The target is an HTH asnC-type domain-containing protein: MAVELDDLDLRIVSLLIKEGRTPAAQIADQIGLSRPAVADRLEKLERQGVIRGTTAVVDPVALGNKITAFVAARGPTMSPTGWRKFRDLMQREEILEVHTVAGDDCFFIKVRTKSIAELNELVQMFTAFPMSLATRTTIVMQTHCEKVGGIDLGGEEAATR

The starting binder is a nanobody (VHH): QVQLVESGGGLVQAGDSLRLACAASGINLFFYDVGWFRQAPGKEREYIARIVGMDGDTYYADSVKGRYTISRDNAKNTAYLQMNSLKPEDTANYYCAALPAFYPIRSRGRFSYWGQGTQVTVSS

Predicted structure:
Amino acid sequence: MAVELDDLDLRIVSLLIKEGRTPAAQIADQIGLSRPAVADRLEKLERQGVIRGTTAVVDPVALGNKITAFVAARGPTMSPTGWRKFRDLMQREEILEVHTVAGDDCFFIKVRTKSIAELNELVQMFTAFPMSLATRTTIVMQTHCEKVGGIDLGGEEAATR
Amino acid sequence: QVQLVESGGGLVQAGDSLRLACAASGINLFFYDVGWFRQAPGKEREYIARIVGMDGDTYYADSVKGRYTISRDNAKNTAYLQMNSLKPEDTANYYCAALPAFYPIRSRGRFSYWGQGTQVTVSS
């Protein structure tokens, strides 16, 4: 079934995009619902996958993850064994995002590692048999903006100051 | 918008075959595990078949092993369940579901997308 969101659902999501730990009582007060009604809506939003979870946004450097890089990968075919390895690699903590992309590359992969040596080891896993992907790695010099929670869906940026 | 749409259900006689289809839009099924489930009236939902994303390994419940075959056509973005030697006890509503292999561990084991179901009725 298609996901159906009403205005109150969107306002709840908008609050949680800005502060993921907003308590249900505070949400209820701000949008004019009872606490049980907010709880029911939150359960629906999670069940339907609109809210996929809540997590801390952490400075990766504080955890020793000093290297951010993008790995563009391409290759004409992989064997079933190669695809199994690829799927297993996507589970590693260093792999943050994996995208199928248009253009000459097949995948665009965001990674974080503790060192260049670890980055090289990770890239070698993509290039080694059985995956045998061709890669091009771009190391990030500085991240100027990163929006983990997404775009405010309320549409009232000027009005919400 | 992600949709899974089952088709191919119907009324058949014992011993017949049917092929169910699960057509996907909004995702590339190649990168998903696809599961087939069935639920007879008054019974719990039963996991019956799974095809693993990318590598294509398959898994079957004992109740259907040897009679059912799950497959995938990547060009059509569609998974299939071939059901042979059908029995009256196979009568159920059949659902397909998709689970991304690369989502965080806490989503693991929970299928993210479900179809609406297609009814299979096997008369004796």

The starting site is mainly helical. Binder Phe30 and Phe31 in CDR1 rest on target Trp83, with Phe31 also reaching Phe107 on a strand. In CDR2, Val52 meets target Arg87, Met54 covers target Trp83, Phe86, Arg87 and Met90, and Asp55 and Asp57 form salt bridges with target arginines. Phe102 in CDR3 touches target Met90. Numbering is sequential along each chain and follows no antibody scheme. All structures and binding outcomes here are computer predictions, with no laboratory measurement behind them.

Problem: What does Arg108Tyr in CDR3 do to the starting design, the first baseline?

Solution: Computed binding is about the same, so the baseline stays. Neither side chain holds a steady contact with the target, although binder Gln1 now touches target Ala2.

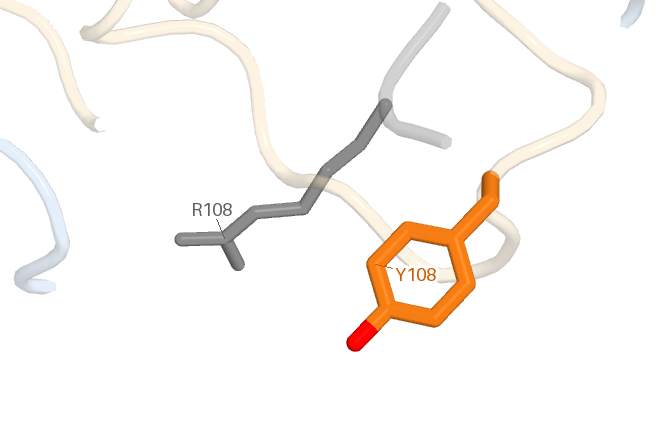
Arg108Tyr, with the old binder overlaid on the new pose and no target residue in range; close-ups show old side chains gray, new ones orange and target residues blue. Throughout, dashed lines are the polar contacts of just the one model drawn; some don't hold up in repeat predictions, and the text doesn't count them.

Problem: How does a smaller residue at that position, Arg108Thr, fare?

Solution: The predicted effect is neutral, and Arg108 remains. Threonine also finds no lasting partner, which suggests that this position contributes little.

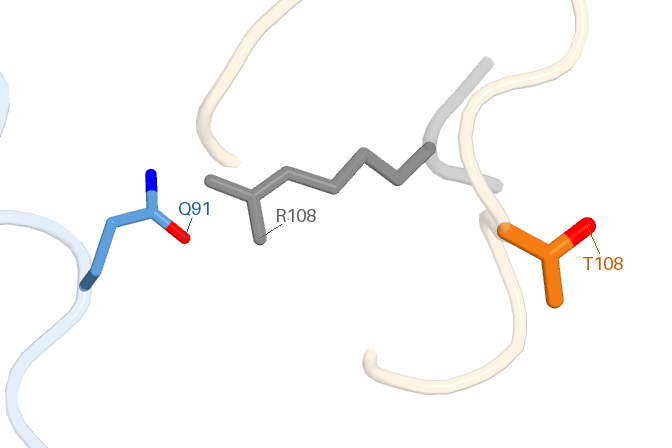
Arg108Thr, with target Gln91.

Problem: What follows from Met54Asp in CDR2?

Solution: Computed binding goes down, and the mutation is dropped. Methionine lies against target Trp83, Phe86, Arg87 and Met90, whereas the candidate has no reliable pose. A short, charged side chain probably suits this largely hydrophobic patch poorly.

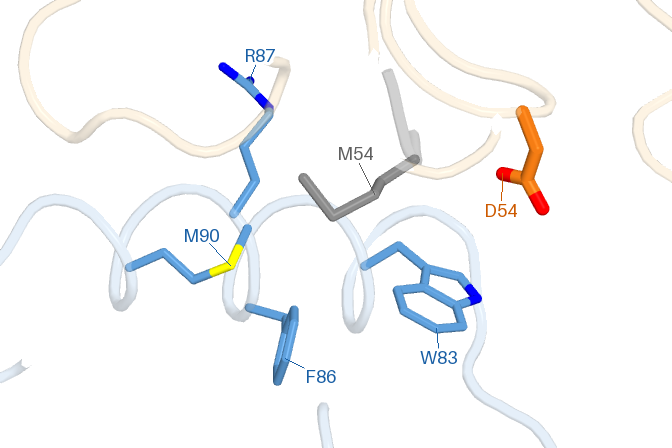
Met54Asp overlaid on the earlier pose, with target Trp83, Phe86, Arg87 and Met90.

Problem: What happens with Phe30Ile, Met54Tyr and Arg106Pro, one mutation in each CDR?

Solution: This candidate is expected to be a weaker binder and is set aside. It cannot be placed with confidence. Phe30 and Met54 both touch target Trp83 in the baseline, while Arg106 has no steady partner. Disturbed packing or a loop constrained by proline could be responsible, but the effects cannot be separated.

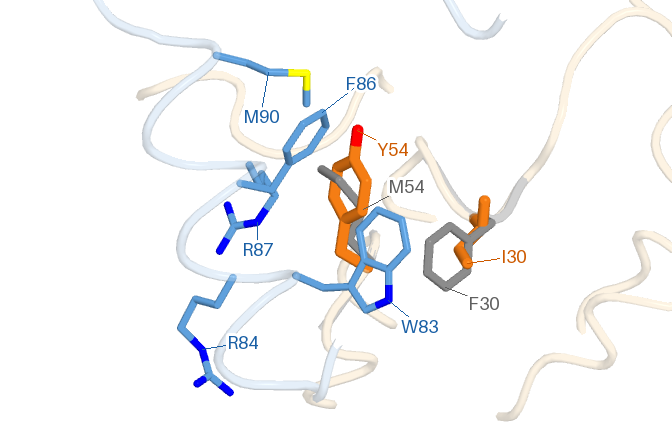
Met54Tyr and Phe30Ile overlaid on the earlier pose, with target Trp83, Arg84, Phe86, Arg87 and Met90.

Problem: How does Phe102Gly in CDR3 compare with the baseline?

Solution: The predicted effect is negative, so Phe102 stays. Glycine removes the ring that meets target Met90, and the pose becomes uncertain. Lost hydrophobic contact and a floppier loop are both plausible causes.

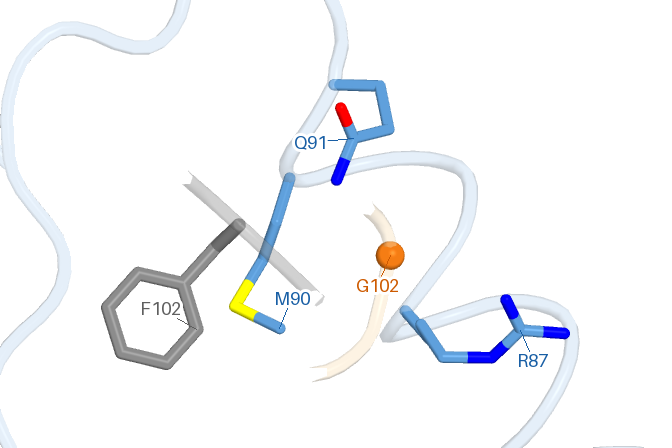
Phe102Gly overlaid on the earlier pose, with target Arg87, Met90 and Gln91.

Problem: What is the effect of Phe31Ile in CDR1?

Solution: Computed binding falls, and the baseline stands. Phenylalanine contacts target Trp83 and Phe107; with isoleucine, no dependable pose emerges. Hydrophobicity alone seems insufficient beside these aromatic rings.

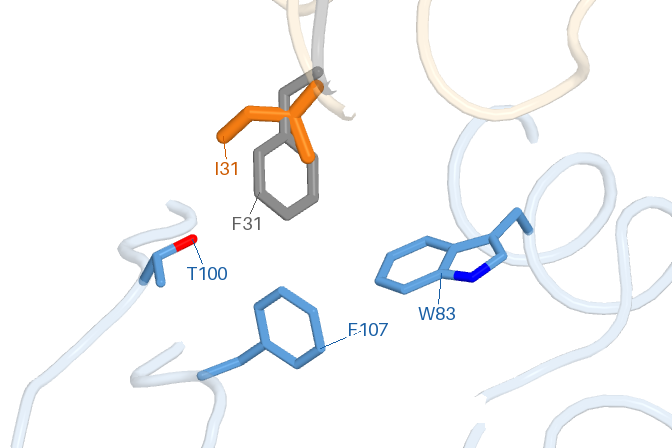
Phe31Ile, with target Trp83, Thr100 and Phe107.

Problem: What do Phe30Tyr, Asp55Glu and Phe102Tyr, spread across the CDRs, do together?

Solution: Their predicted effect is negative, and none is kept. In the baseline, the rings meet target Trp83 and Met90, and Asp55 pairs with target Arg84 and Arg87. Adding hydroxyls and lengthening the acid leaves the pose unresolved, though no single mutation can be blamed.

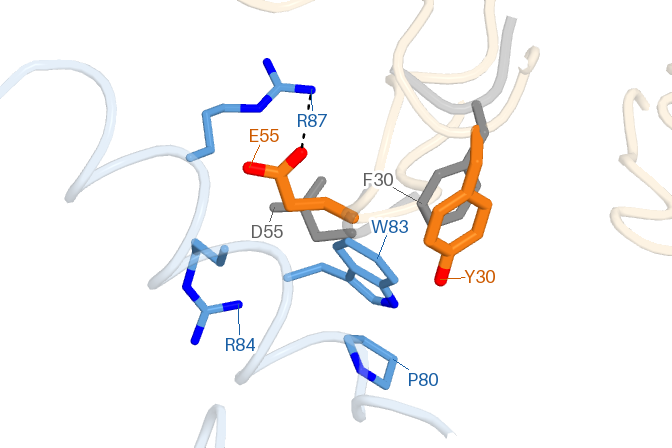
Asp55Glu and Phe30Tyr, with target Pro80, Trp83, Arg84 and Arg87.

Problem: How does Ser112His in CDR3 fare?

Solution: Computed binding goes up, and this candidate becomes the baseline. Serine has no steady partner, but histidine lies against target Arg52 and hydrogen-bonds to it, probably helped by its longer reach and a ring nitrogen that can act as an acceptor. The backbone of binder Tyr103 also gains a hydrogen bond to target Gln91.

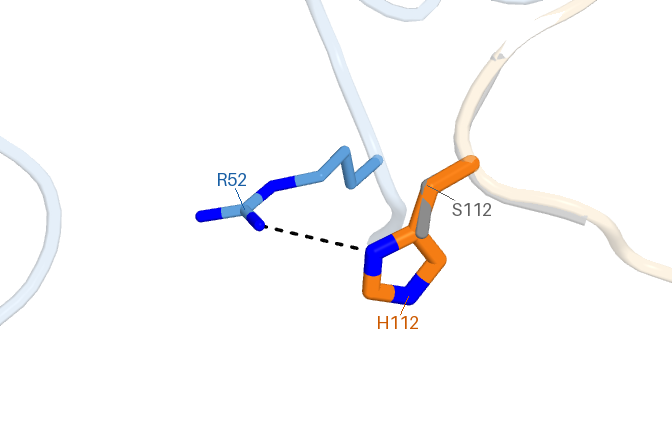
Ser112His, with target Arg52 and the old binder overlaid on the new pose.

Problem: What does Phe31Trp in CDR1 do to this baseline?

Solution: The candidate is expected to be a weaker binder, so Phe31 stays. Tryptophan keeps the contacts with target Trp83 and Phe107 and adds Thr100. The contacts therefore do not explain the decline.

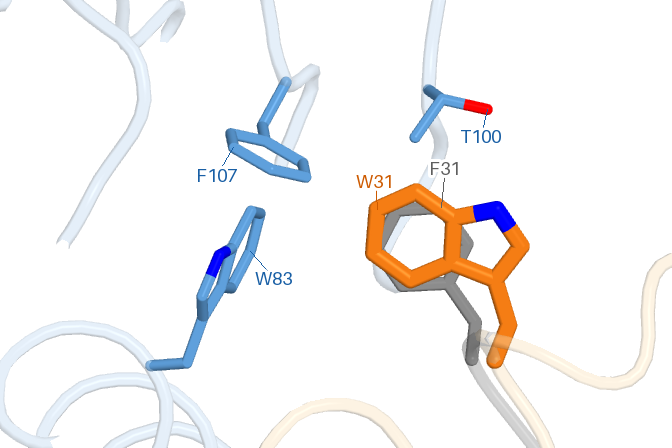
Phe31Trp, with target Trp83, Thr100 and Phe107.

Problem: What follows from the neighbouring mutation Phe30Leu?

Solution: Computed binding drops sharply, and leucine is rejected. Phe30 rests on target Trp83, while the candidate has no trustworthy pose. A flat ring probably fits against the indole better than a branched side chain does.

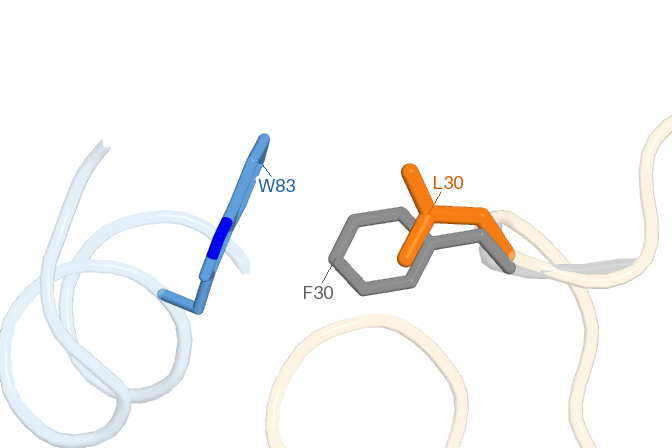
Phe30Leu, with target Trp83.

Problem: How does Ala101Tyr in CDR3 affect the design?

Solution: The predicted effect is negative, and alanine stays. Ala101 touches target Arg87 and makes a backbone hydrogen bond to Gln91. Tyrosine still touches Arg87 but bonds instead to the backbone of target Trp83, and the pose shifts. Binder Phe102 gains target Phe107 and binder Ile105 gains Gln91, while binder Phe31, Val52 and Met54 lose target Trp83, Arg87 and Phe86, respectively. The added bulk appears to displace useful packing.

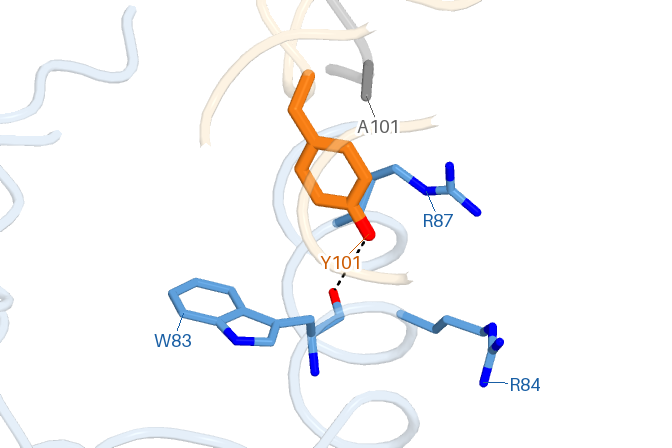
Ala101Tyr, with target Trp83, Arg84 and Arg87.

Problem: What happens with Val52Pro in CDR2?

Solution: Computed binding holds about level, and the baseline is unchanged. Proline only grazes target Arg87, where valine makes fuller contact. That arginine gains a salt bridge with binder Asp33 and a hydrogen bond to the backbone of binder Gly53, which may compensate.

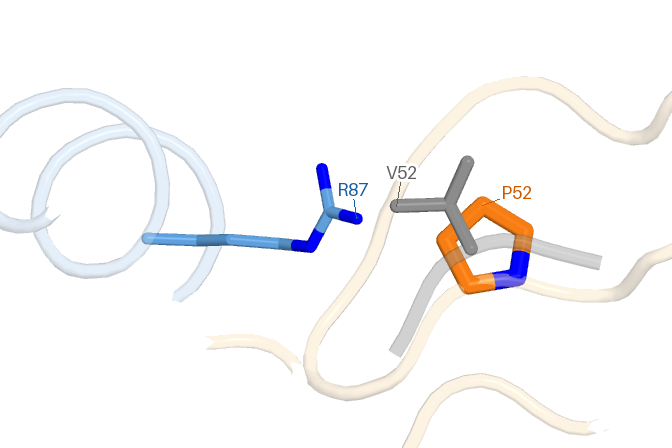
Val52Pro, with target Arg87.

Problem: What is the joint effect of Asp33Glu in CDR1, Val52Tyr in CDR2 and Arg110His in CDR3?

Solution: This candidate is expected to be a stronger binder, and all three mutations enter the baseline. Tyr52 keeps valine's contact with target Arg87, Glu33 loses a faint one with it, and His110 brushes target Glu46 where arginine had no steady partner. Binder Asp55, Asp57 and Phe102 gain packing against target Trp83, Arg84 and Arg87, respectively. Meanwhile, binder Phe31 loses target Trp83, Met54 loses target Phe86, and Asp55 loses its salt bridge to target Arg84. An aromatic ring can pair well with arginine, but no mutation can be credited alone.

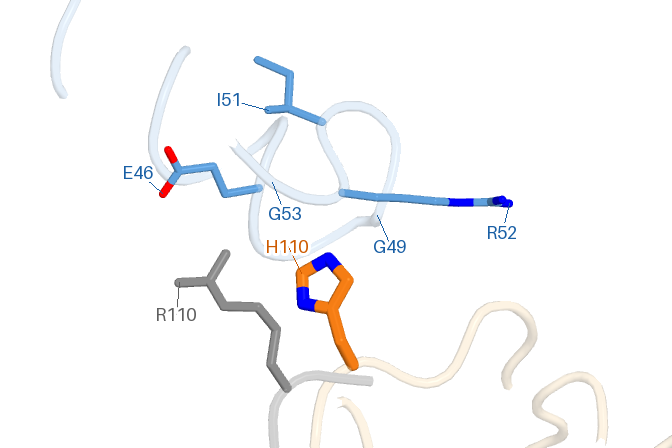
Arg110His, with target Glu46, Gly49, Ile51, Arg52 and Gly53.

Problem: How do Phe102Ser, Ile105Asn and His110Tyr, all in CDR3, fare together?

Solution: The predicted effect is strongly negative, and all are discarded. Baseline Phe102 now lies against target Phe86, Arg87, Met90, Val98 and Phe107, while Ile105 and His110 only skim target Gln91 and Glu46. The candidate has no reliable pose. Losing the ring is a likely cause, consistent with Phe102Gly, though the other mutations may contribute.

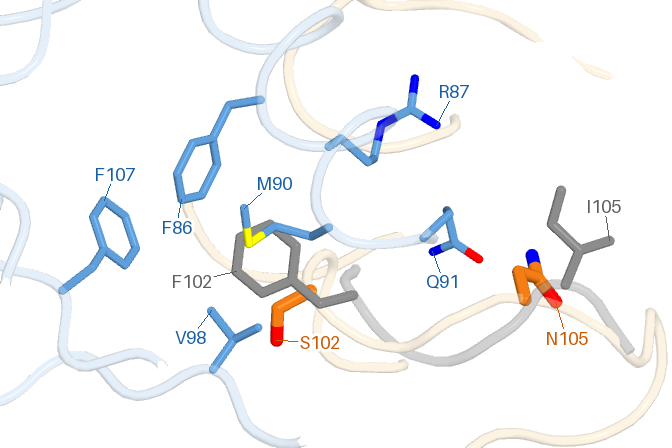
Phe102Ser and Ile105Asn overlaid on the earlier pose, with target Phe86, Arg87, Met90, Gln91, Val98 and Phe107.

Problem: What does Glu33Tyr in CDR1 do?

Solution: Predicted binding is essentially unchanged, so Glu33 stays. Neither residue steadily engages the target. Elsewhere, binder Ala101 replaces Phe102 as the backbone partner of target Gln91, and binder Tyr113 hydrogen-bonds to target Arg52, while binder Asp55 and Asp57 lose some packing. These changes may cancel out.

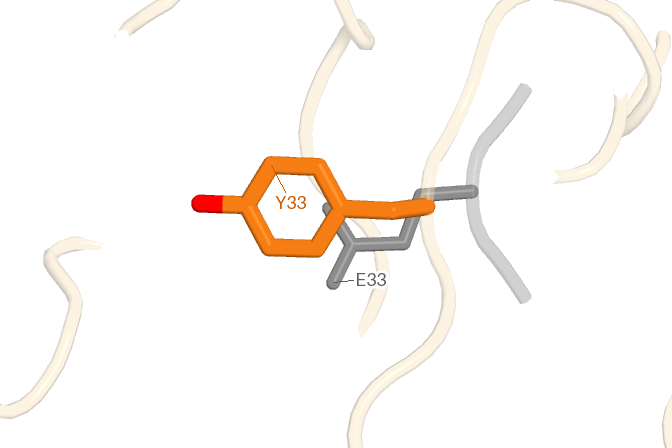
Glu33Tyr, with no target residue near enough to draw.

Problem: How does His110Asn in CDR3 compare with the baseline?

Solution: The predicted effect is positive, and the mutation is kept. Asparagine gives up histidine's glancing contact with target Glu46 and finds no steady replacement, so the benefit seems indirect. Binder Pro104 now meets target Gln91, and binder Arg106 meets target Glu93. The backbone hydrogen bond to Gln91 passes from binder Phe102 to Ala101, and binder Asp55 leaves target Trp83.

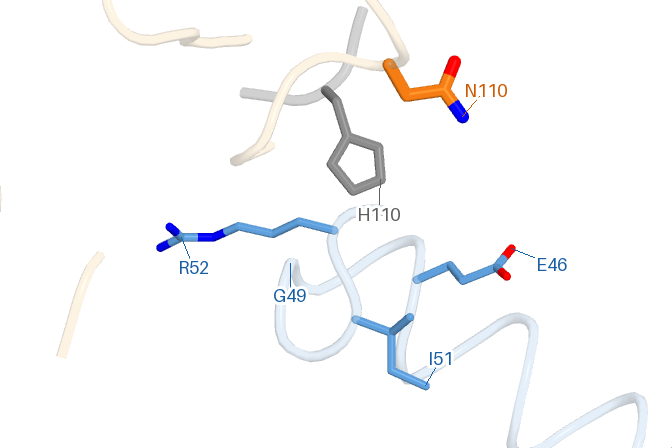
His110Asn, with target Glu46, Gly49, Ile51 and Arg52.

Problem: What follows from Asp55Trp in CDR2?

Solution: The candidate is expected to be a much weaker binder, and Asp55 remains. Aspartate lies against target Arg84 and forms a salt bridge with Arg87; tryptophan yields no dependable pose. Lost charge and added bulk probably both matter.

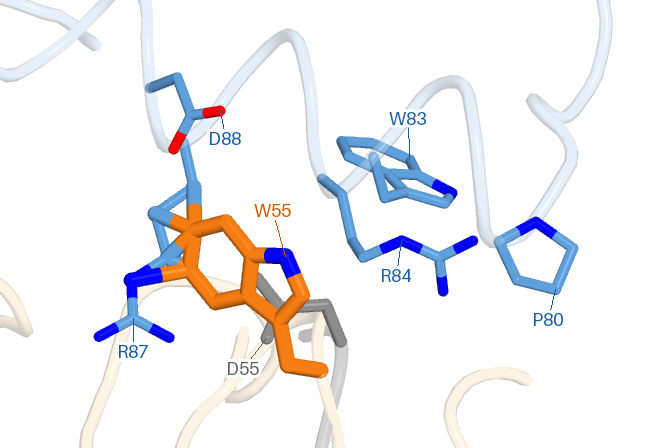
Asp55Trp, with target Pro80, Trp83, Arg84, Arg87 and Asp88.

The best design overall carries Asp33Glu, Val52Tyr, Arg110Asn and Ser112His. Its computed binding is far better than the starting design's, and its interface is predicted with moderate confidence.

Its sequence is: QVQLVESGGGLVQAGDSLRLACAASGINLFFYEVGWFRQAPGKEREYIARIYGMDGDTYYADSVKGRYTISRDNAKNTAYLQMNSLKPEDTANYYCAALPAFYPIRSRGNFHYWGQGTQVTVSS

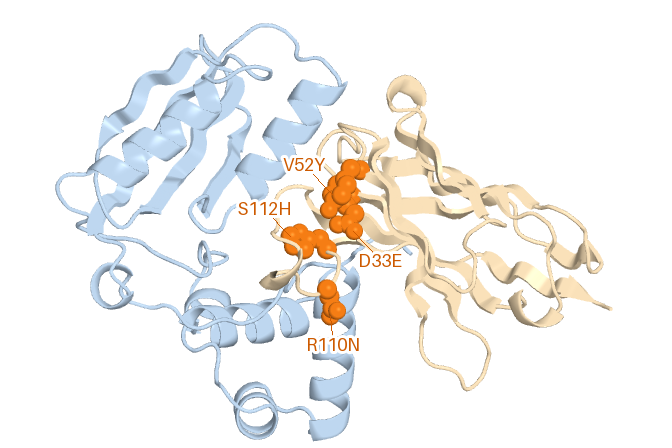
The whole final complex, with the target pale blue, the binder pale orange and side chains that differ from the start as orange spheres.

Against this target, the predictions favor hydrophobic cover around Trp83, Phe86, Met90 and Phe107, supplied by phenylalanines at binder positions 30, 31 and 102 and methionine at 54. They favor aspartates at 55 and 57 facing target Arg84 and Arg87, with Tyr52 and a small Ala101 against Arg87. Around this core, CDR3 supplies polar partners: His112 and Tyr113 for target Arg52, Arg106 for target Glu93, and backbone for target Gln91.

Binder positions 33 and 108 tolerate the substitutions tried, and asparagine is preferred to histidine at 110. The predictions disfavor removing the core rings, enlarging Phe31 or Ala101, putting aspartate at 54, or replacing Asp55 with a bulky aromatic residue.